Scientist: I have a target and a starting binder to reason about. The target is a MarR family transcriptional regulator from Pseudonocardiaceae, possibly just one domain of it: MNGNEKTGSPAAHPVVNHRMRAMLRAVGAGRGRVSCSSEPDLFIDGLSCGDQFAAHALAHQGLVRAARPGRPGELVPAVLTPAGQALVNPEQRSVA
The binder is a nanobody of 112 residues: EVQLVESGGGLVQAGGSLRLSCVASGIISSNNNMAWYRQPPGNERDWVATIGYGITDVADSVKGRFTVSRDNAKNTLYLQMNSLEPEDTATYYCWDIDRQIWGQGTLVTVSS

This is the structural model for those sequences.
């Protein structure tokens, strides 16, 4: 019997660098899409991010989610979870 | 534990309107990402609309006809559906994106 069942996310502080925070801001502005996979790739304004290792970390830390299910590999809109929102402090109702 | 319950579905003639509601048993806020999906008979669930932090968008097929909104004081998400067409016939589901929870669905039938 596995004593460490699927307990979900440990209470770990998110670790984001400047690049990752910029990705989060772009997603928060509605400019992000993610691929439907276990390692979602992030696209901003239709362009693949250059650091997908960082992008995958955002999804694994529960900061970014797909806005809907899709077929494997399909690009769907990305959204910030409340945890991701807390890491960016955008002005409410940014003019974008 | 949060549960979602949709209501407001029914039979309506083409060109008509309906407003769907999705009531959450827990608190939802303007920071939560919520969506509407629909499942036409014999088909997969299709995305209809999303409302969340910094985002409000609807599928192209319903743009201009459907509007998503919410009333956080009532823990309720709304879908206003106007100019309904027979192809809008489906079971409509509320989806909490952050918690990844589906509601049970409400049936909308649009007759020609």
């Amino acid at each position: 019997m596995n004593g460490n069942e699927k307990t979900g996310s440990p209470a770990a502080h998110p670790v984001v660098n400047h690049r990752m925070r910029a990705m989060l801001r772009a997603v928060g502005a509605g400019r992000g899409r993610v691929s439907c996979s276990s390692e979602p790739d992030l696209f901003i304004d239709g362009l693949s991010c250059g650091d997908q290792f960082a992008a995958h970390a955002l999804a694994h830390q529960g900061l970014v989610r797909a806005a809907r299910p899709g077929r494997p590999g399909e690009l769907v809109p990305a959204v910030l979870t409340p945890a991701g929102q807390a890491l960016v402090n955008p002005e409410q109702r940014s003019v974008a | 534990e949060v549960q979602l319950v949709e209501s407001g579905g029914g039979l309506v003639q083409a060109g008509g309107s309906l407003r769907l509601s999705c009531v959450a048993s827990g608190i939802i806020s303007s920071n939560n990402n919520m969506a509407w999906y629909r499942q036409p008979p014999g088909n997969e669930r299709d995305w209809v609309a999303t409302i969340g932090y910094g985002i409000t968008d609807v599928a192209d097929s319903v743009k201009g006809r459907f509007t998503v909104s919410r009333d956080n004081a009532k823990n309720t998400l709304y879908l206003q559906m106007n100019s309904l067409e027979p192809e809008d016939t489906a079971t409509y589901y509320c989806w909490d994106i952050d918690r990844q929870i589906w509601g049970q669905g409400t049936l909308v039938t649009v007759s020609s």
Where does it sit?

Colleague: Number each chain sequentially as shown. The binder covers a patch mixing greasy residues (the target's Ala67, Pro69, Val79 and Leu80) with polar or charged ones (Arg65, Arg68 and Gln85). Its framework contributes Tyr37, against Pro69, and Trp47, against Arg68; its three loops do the rest. Structures and outcomes alike are computed, read from how a model scores the interface, and none of it is measured.

Scientist: Take this binder as the reference. Suppose asparagine 31 to proline were introduced in the first loop, where the residue's backbone hydrogen-bonds to the target's Gln85. What would happen to binding?

Colleague: It would probably weaken, so the reference stays. The model settles on no clear arrangement for the mutant. Proline stiffens the backbone and lacks its N–H, which may cost the contact with Gln85.

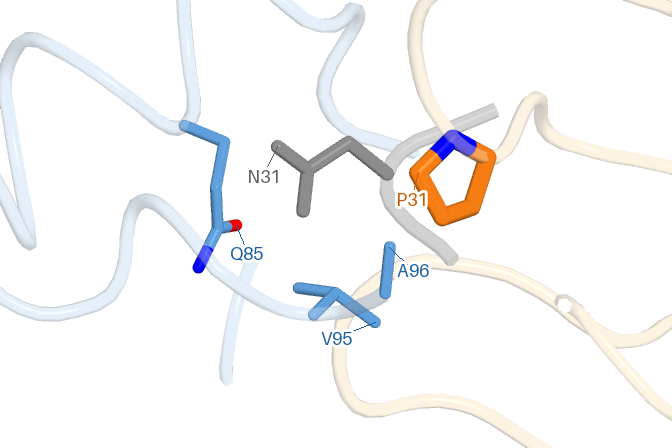
Asparagine 31 to proline near the target's Gln85, Val95 and Ala96, with the old side chain in gray, the new one in orange and target residues in blue. These views use one predicted model apiece and draw its polar contacts as dashes; the text follows the consensus of the predictions, so the two can differ.

Scientist: Thinking about a double mutant: tyrosine 53 to glycine and glutamine 100 to valine. Tyr53, in the second loop, lies against the target's Gln85; Gln100, in the third, only grazes Arg65. Worth it?

Colleague: Probably not; binding is predicted to fall, and the reference stands. No reliable contacts emerge. Glycine has no side chain to cover Gln85, which may matter, but the two replacements can't be separated.

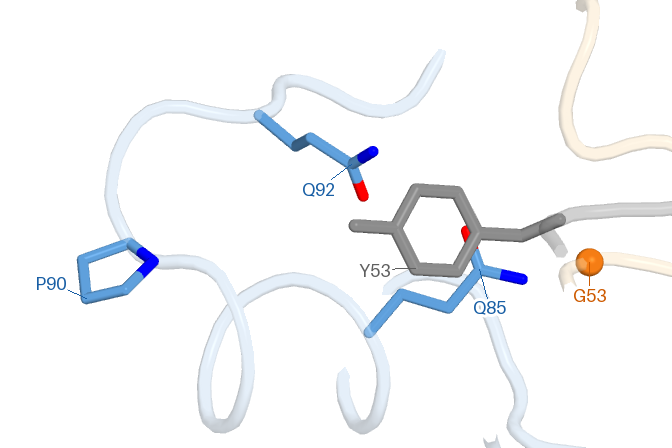
Tyrosine 53 to glycine, near the target's Gln85, Pro90 and Gln92.

Scientist: Kindly let me know what you would expect glutamine 100 to tyrosine, alone, to do to the strength of binding.

Colleague: Probably nothing much, so it isn't carried forward. Tyr100 is modelled resting on the target's Arg65 and hydrogen-bonding to it, while the binder's Tyr53 also reaches Gly28 and Leu80. Why these extra contacts bring no predicted gain isn't clear.

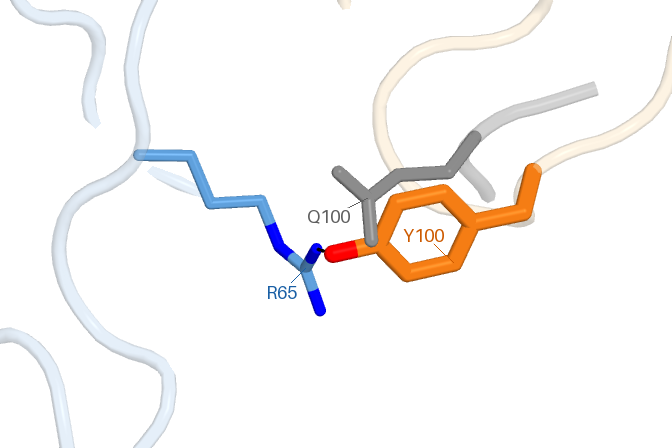
Glutamine 100 to tyrosine, beside the target's Arg65.

Scientist: Claim: the aspartate 98 to leucine mutant and the reference bind about equally. Asp98, in the third loop, sits against the target's Thr81 and Pro82. True or false?

Colleague: False; the mutant is predicted to bind worse, and the reference is unchanged. Its pose is too uncertain to read. Leucine gives up aspartate's charge and polarity, which this spot may need.

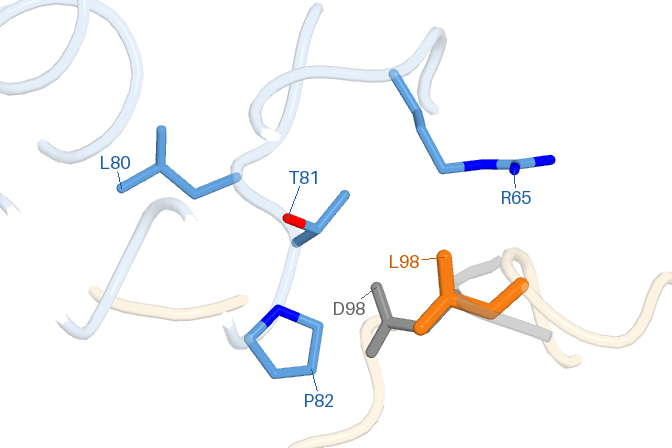
Aspartate 98 to leucine, near the target's Arg65, Leu80, Thr81 and Pro82.

Scientist: Suppose asparagine 33 to serine and glycine 54 to leucine went in together. Asn33 lies against the target's Val79, and its side chain hydrogen-bonds to the backbone of Leu80. Gly54 has no steady contact.

Colleague: Binding would probably weaken, leaving the reference in place. The model offers no dependable pose. Serine is shorter than asparagine and may not reach as far, though leucine 54 could equally be to blame.

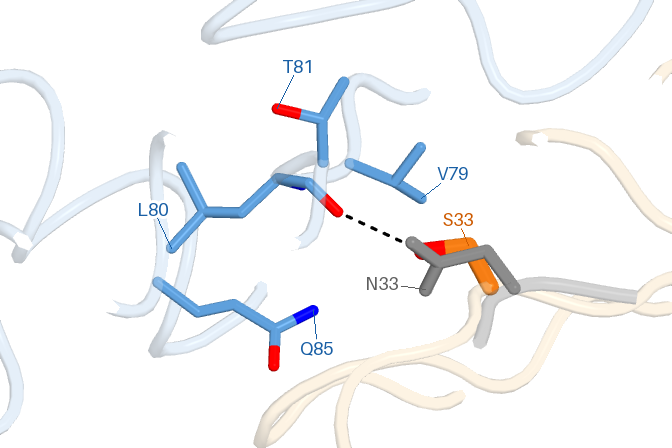
Asparagine 33 to serine, near the target's Val79, Leu80, Thr81 and Gln85.

Scientist: Thinking about tyrosine 53 to proline with glutamine 100 to aspartate. That touches the residue on Gln85 and the one grazing Arg65. Worth it?

Colleague: Probably not; a loss is predicted, and neither replacement is kept. With no trustworthy contacts, the drop can't be assigned. Proline removes the aromatic ring, while aspartate, though opposite in charge to Arg65, is a short side chain.

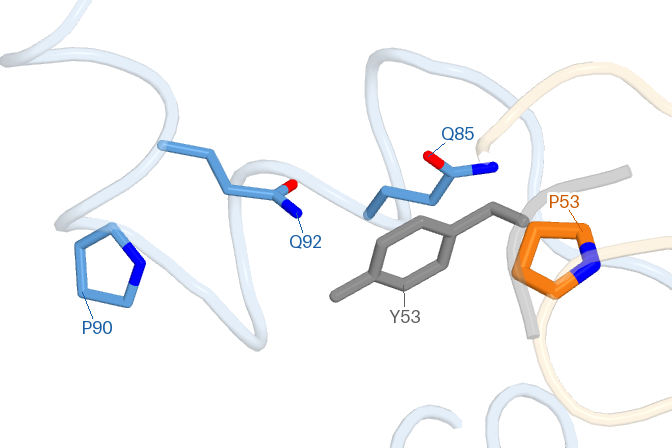
Tyrosine 53 to proline, near the target's Gln85, Pro90 and Gln92.

Scientist: Kindly tell me what threonine 50 to serine plus tyrosine 53 to lysine would do. Thr50, in the second loop, just brushes the target's Ala67; Tyr53 covers Gln85.

Colleague: Probably weaken binding, so the reference holds. The modelled interface is too unsure to interpret. Exchanging an aromatic ring for a flexible, charged chain may hurt, but serine 50 came along too.

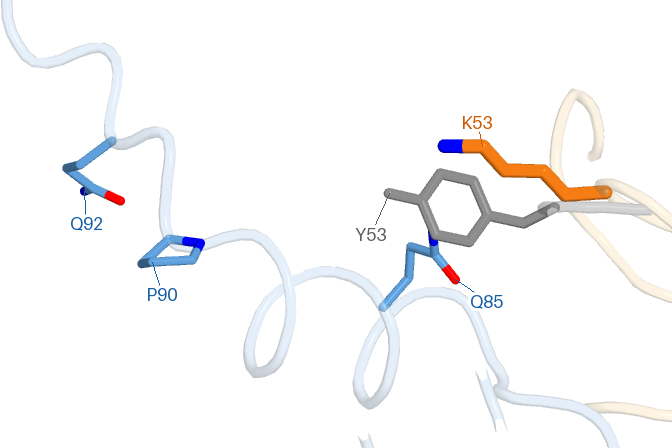
Tyrosine 53 to lysine, near the target's Gln85, Pro90 and Gln92.

Scientist: Claim: glycine 54 to valine, alone, leaves binding about equal to the reference. Gly54 touches nothing steadily. True or false?

Colleague: True, about equal by prediction, and the reference stays. Val54 makes only a glancing contact with the target's Gly28, which may be too little to matter.

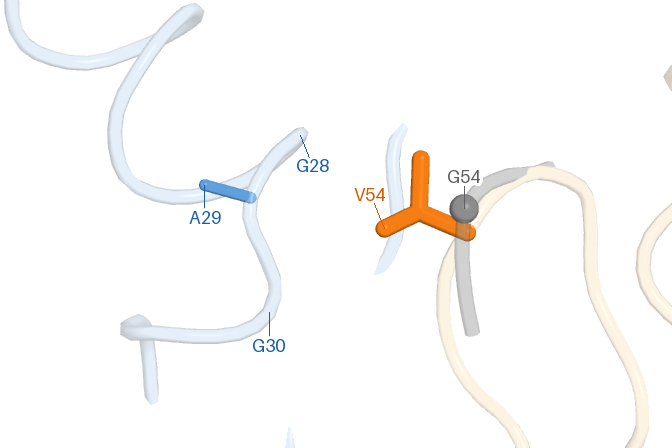
Glycine 54 to valine, near the target's Gly28, Ala29 and Gly30.

Scientist: Suppose asparagine 33 to phenylalanine and tyrosine 53 to valine were introduced together. Asn33 still holds Val79 and the backbone of Leu80, and Tyr53 still covers Gln85. What happens?

Colleague: Binding would probably weaken, and the reference is kept. No firm contacts can be read. Phenylalanine is bulkier than asparagine and can't hydrogen-bond through its side chain, but the share owed to valine 53 is unknown.

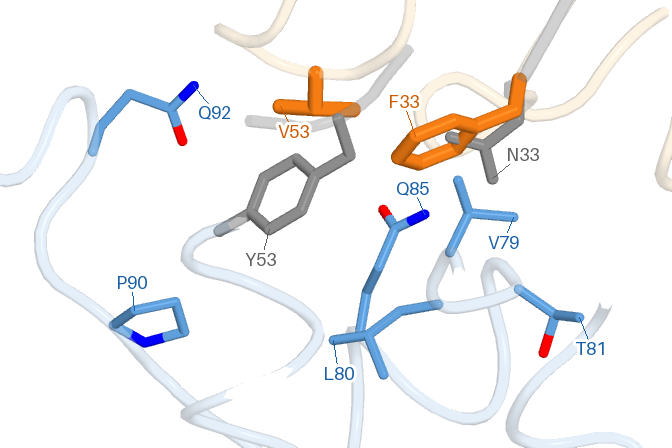
Asparagine 33 to phenylalanine and tyrosine 53 to valine, laid onto the earlier design's pose near the target's Val79, Leu80, Thr81, Gln85, Pro90 and Gln92.

Scientist: Thinking about asparagine 32 to isoleucine, also in the first loop. Asn32 merely skims the target's Pro82. Worth it?

Colleague: Not for binding; no real change is expected, so the reference remains. Ile32 has no steady contact, though Tyr53 gains Gly28 and Leu80 on the target. Position 32 seems to carry little of the interface.

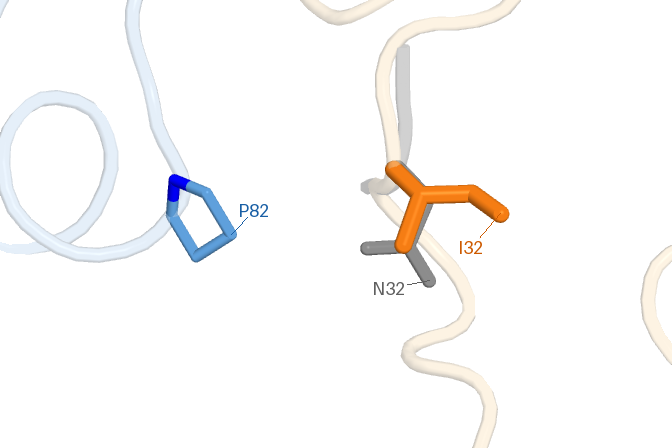
Asparagine 32 to isoleucine, near the target's Pro82.

Scientist: Kindly let me know what tyrosine 53 to arginine would do by itself, given the tyrosine's place on Gln85.

Colleague: Probably weaken binding; the reference stands. The model can't place the mutant securely. Here the replacement is alone, so the loss belongs to it: a flexible, positively charged chain seems a poor stand-in for the ring.

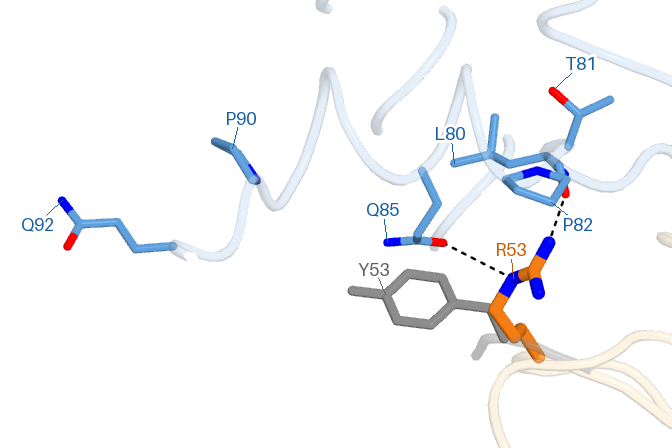
Tyrosine 53 to arginine, near the target's Leu80, Thr81, Pro82, Gln85, Pro90 and Gln92.

Scientist: Claim: isoleucine 55 to aspartate with aspartate 98 to lysine binds about as well as the reference. Ile55, in the second loop, rests on the target's Val79; Asp98 is by Thr81 and Pro82. True or false?

Colleague: False; the mutant is predicted to bind worse, and the reference is unchanged. No clear pose results. A charged aspartate suits greasy Val79 poorly, and lysine reverses the charge at 98; either could contribute.

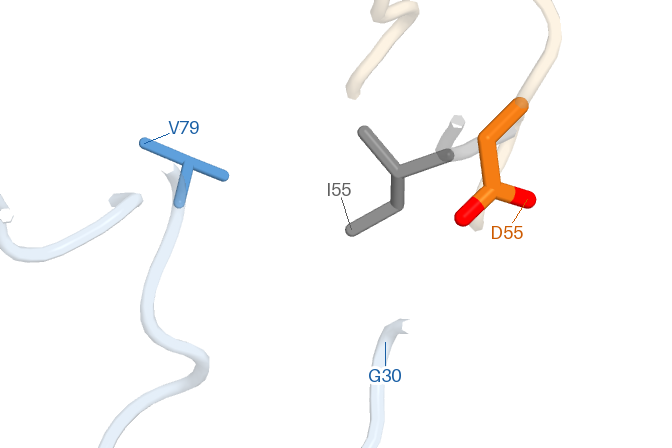
Isoleucine 55 to aspartate, laid onto the earlier design's pose near the target's Gly30 and Val79.

Scientist: Suppose isoleucine 97 to leucine were introduced in the third loop, where the isoleucine sits against the target's Arg65 and Ala67. What would happen?

Colleague: Binding would likely improve, so leucine 97 joins the reference. It keeps both contacts, and its backbone now hydrogen-bonds to Arg65; Tyr53 also reaches Leu80. The two side chains are equally greasy, so the difference in branching may let the loop settle better.

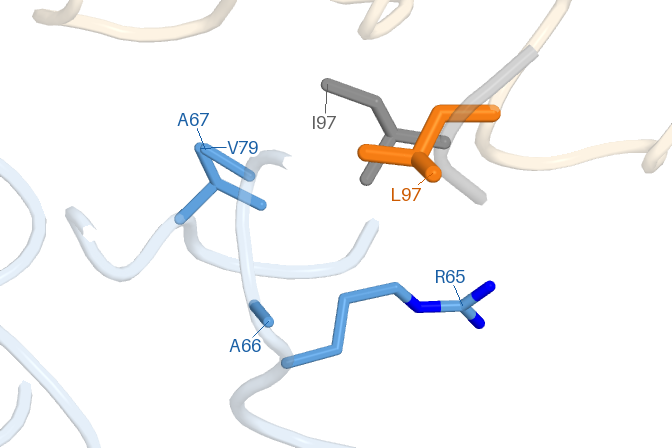
Isoleucine 97 to leucine, near the target's Arg65, Ala66, Ala67 and Val79.

Scientist: Thinking about tyrosine 53 to proline again, now with threonine 56 to isoleucine. In the new reference, Tyr53 covers the target's Gly28, Leu80 and Gln85, while Thr56 has no steady contact. Worth it?

Colleague: Probably, yes. A gain is predicted, and both replacements carry forward. The contacts don't explain it well: Pro53 only lightly meets Gly28, Ala29 and Gly30, and Ile56 touches nothing steadily. The binder's Asp57 does now rest on the target's Pro77. Which replacement helps is unresolved.

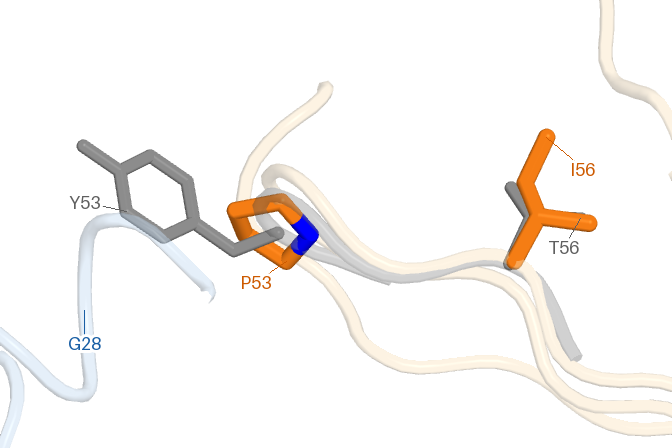
Tyrosine 53 to proline and threonine 56 to isoleucine, with the old binder laid onto the new pose near the target's Gly28.

Scientist: Kindly tell me what threonine 50 to valine plus glutamine 100 to glutamate would do. Thr50 now lies on the target's Ala67, its side chain hydrogen-bonding to that residue's backbone; Gln100 still only grazes Arg65.

Colleague: Probably strengthen binding; both enter the reference. Val50 keeps Ala67 but loses the hydrogen bond, while Glu100 forms a salt bridge with Arg65. Asp57 also meets Arg68 and Asp98 hydrogen-bonds to Gln85, though Leu97 leaves Arg65's side. The opposite charges at 100 are a likely reason, but the pair was never split.

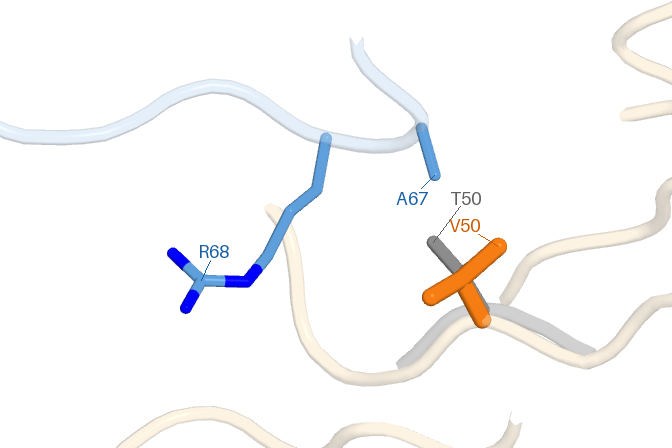
Threonine 50 to valine, near the target's Ala67 and Arg68.

Scientist: Claim: isoleucine 55 to tryptophan binds about as well as this reference. Ile55 now rests on the target's Gly30 and Pro77. True or false?

Colleague: False; the mutant is predicted to bind better, and tryptophan 55 is carried forward. It keeps both contacts and adds Ala67, while Pro53 settles on Ala29 and Gly30. Val50 shifts from Ala67 to Arg68, and Asn33 loses its bond to Leu80's backbone. A broad aromatic side chain probably covers more of this greasy surface.

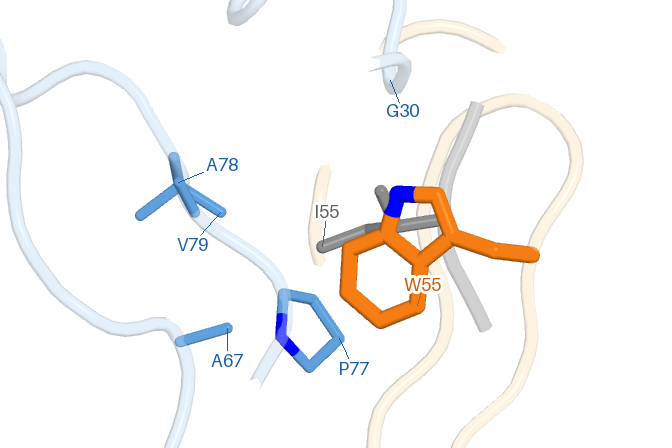
Isoleucine 55 to tryptophan, near the target's Gly30, Ala67, Pro77, Ala78 and Val79.

Scientist: Suppose that tryptophan 55, on Gly30, Ala67 and Pro77, became leucine. What would happen?

Colleague: Binding would probably weaken by a large margin, so the tryptophan stays. Leu55 keeps only Pro77; Pro53 loses Ala29 and Gly30, and Leu97 loses Val79. Asp57 and Asp98 pick up Arg68 and Gln85, evidently without making up for it. Leucine is greasy but smaller, and may cover too little.

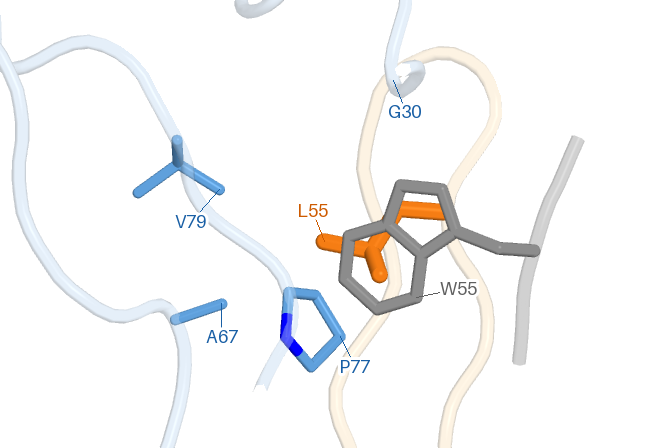
Tryptophan 55 to leucine, near the target's Gly30, Ala67, Pro77 and Val79.

Scientist: Thinking about aspartate 57 to proline. In the reference, Asp57 makes a salt bridge with the target's Arg68 and rests on Pro77. Worth it?

Colleague: Probably not; a large fall is predicted, and the reference holds. The model finds no convincing pose. Proline has no charge to offer Arg68, a plausible reason for the loss.

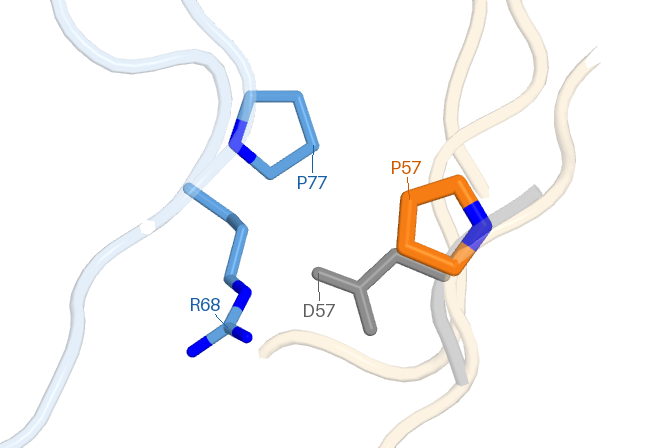
Aspartate 57 to proline, laid onto the earlier design's pose near the target's Arg68 and Pro77.

Scientist: Kindly let me know what aspartate 57 to asparagine with leucine 97 to proline would do. Leu97 sits on the target's Ala67 and Val79, with its backbone bonded to Arg65.

Colleague: Probably weaken binding greatly, so neither is kept. Again no arrangement can be trusted. Asparagine lacks the charge for Arg68, and proline may disturb the backbone at 97; their shares can't be told apart.

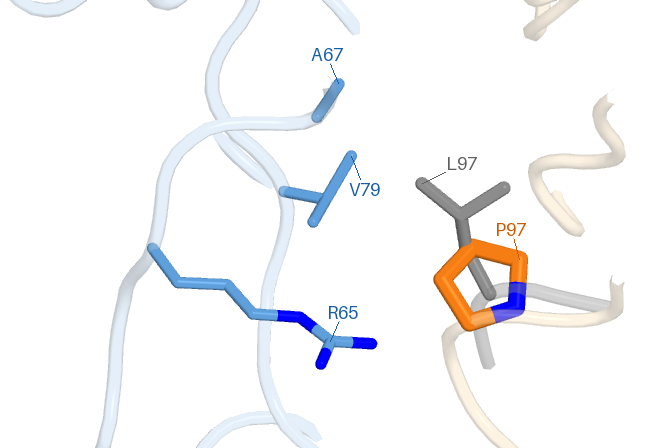
Leucine 97 to proline, laid onto the earlier design's pose near the target's Arg65, Ala67 and Val79.

Scientist: So which design comes out on top?

Colleague: The reference as it now stands, with valine 50, proline 53, tryptophan 55, isoleucine 56, leucine 97 and glutamate 100. It is predicted to bind far better than the start: EVQLVESGGGLVQAGGSLRLSCVASGIISSNNNMAWYRQPPGNERDWVAVIGPGWIDVADSVKGRFTVSRDNAKNTLYLQMNSLEPEDTATYYCWDLDREIWGQGTLVTVSS

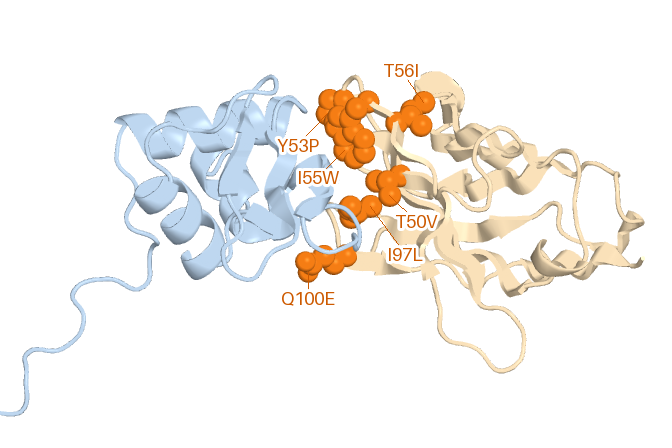
The whole complex, with the target in pale blue, the binder in pale orange and the side chains that differ from the start as orange spheres.

Scientist: What does this target want from a binder?

Colleague: The predictions favor a broad aromatic at 55, over Gly30, Ala67 and Pro77; tryptophan beats both isoleucine and leucine there. They favor leucine at 97, against Ala67 and Val79. Around these greasy contacts, acids face the target's arginines: aspartate 57 meets Arg68, and glutamate 100 meets Arg65, though glutamate's benefit was only seen alongside valine 50. Aspartate also looks best kept at 98, where leucine alone costs binding.

Scientist: And what should be avoided?

Colleague: Proline at 31 or 57, and arginine at 53. Proline 53 depends on its company: it appears in a losing pair and, later, in a winning one, so it is no general rule. Asparagine 33 is safest left alone, though serine and phenylalanine were only tried there with partners. Positions 32 and 54 offer little, since isoleucine and valine, respectively, changed almost nothing.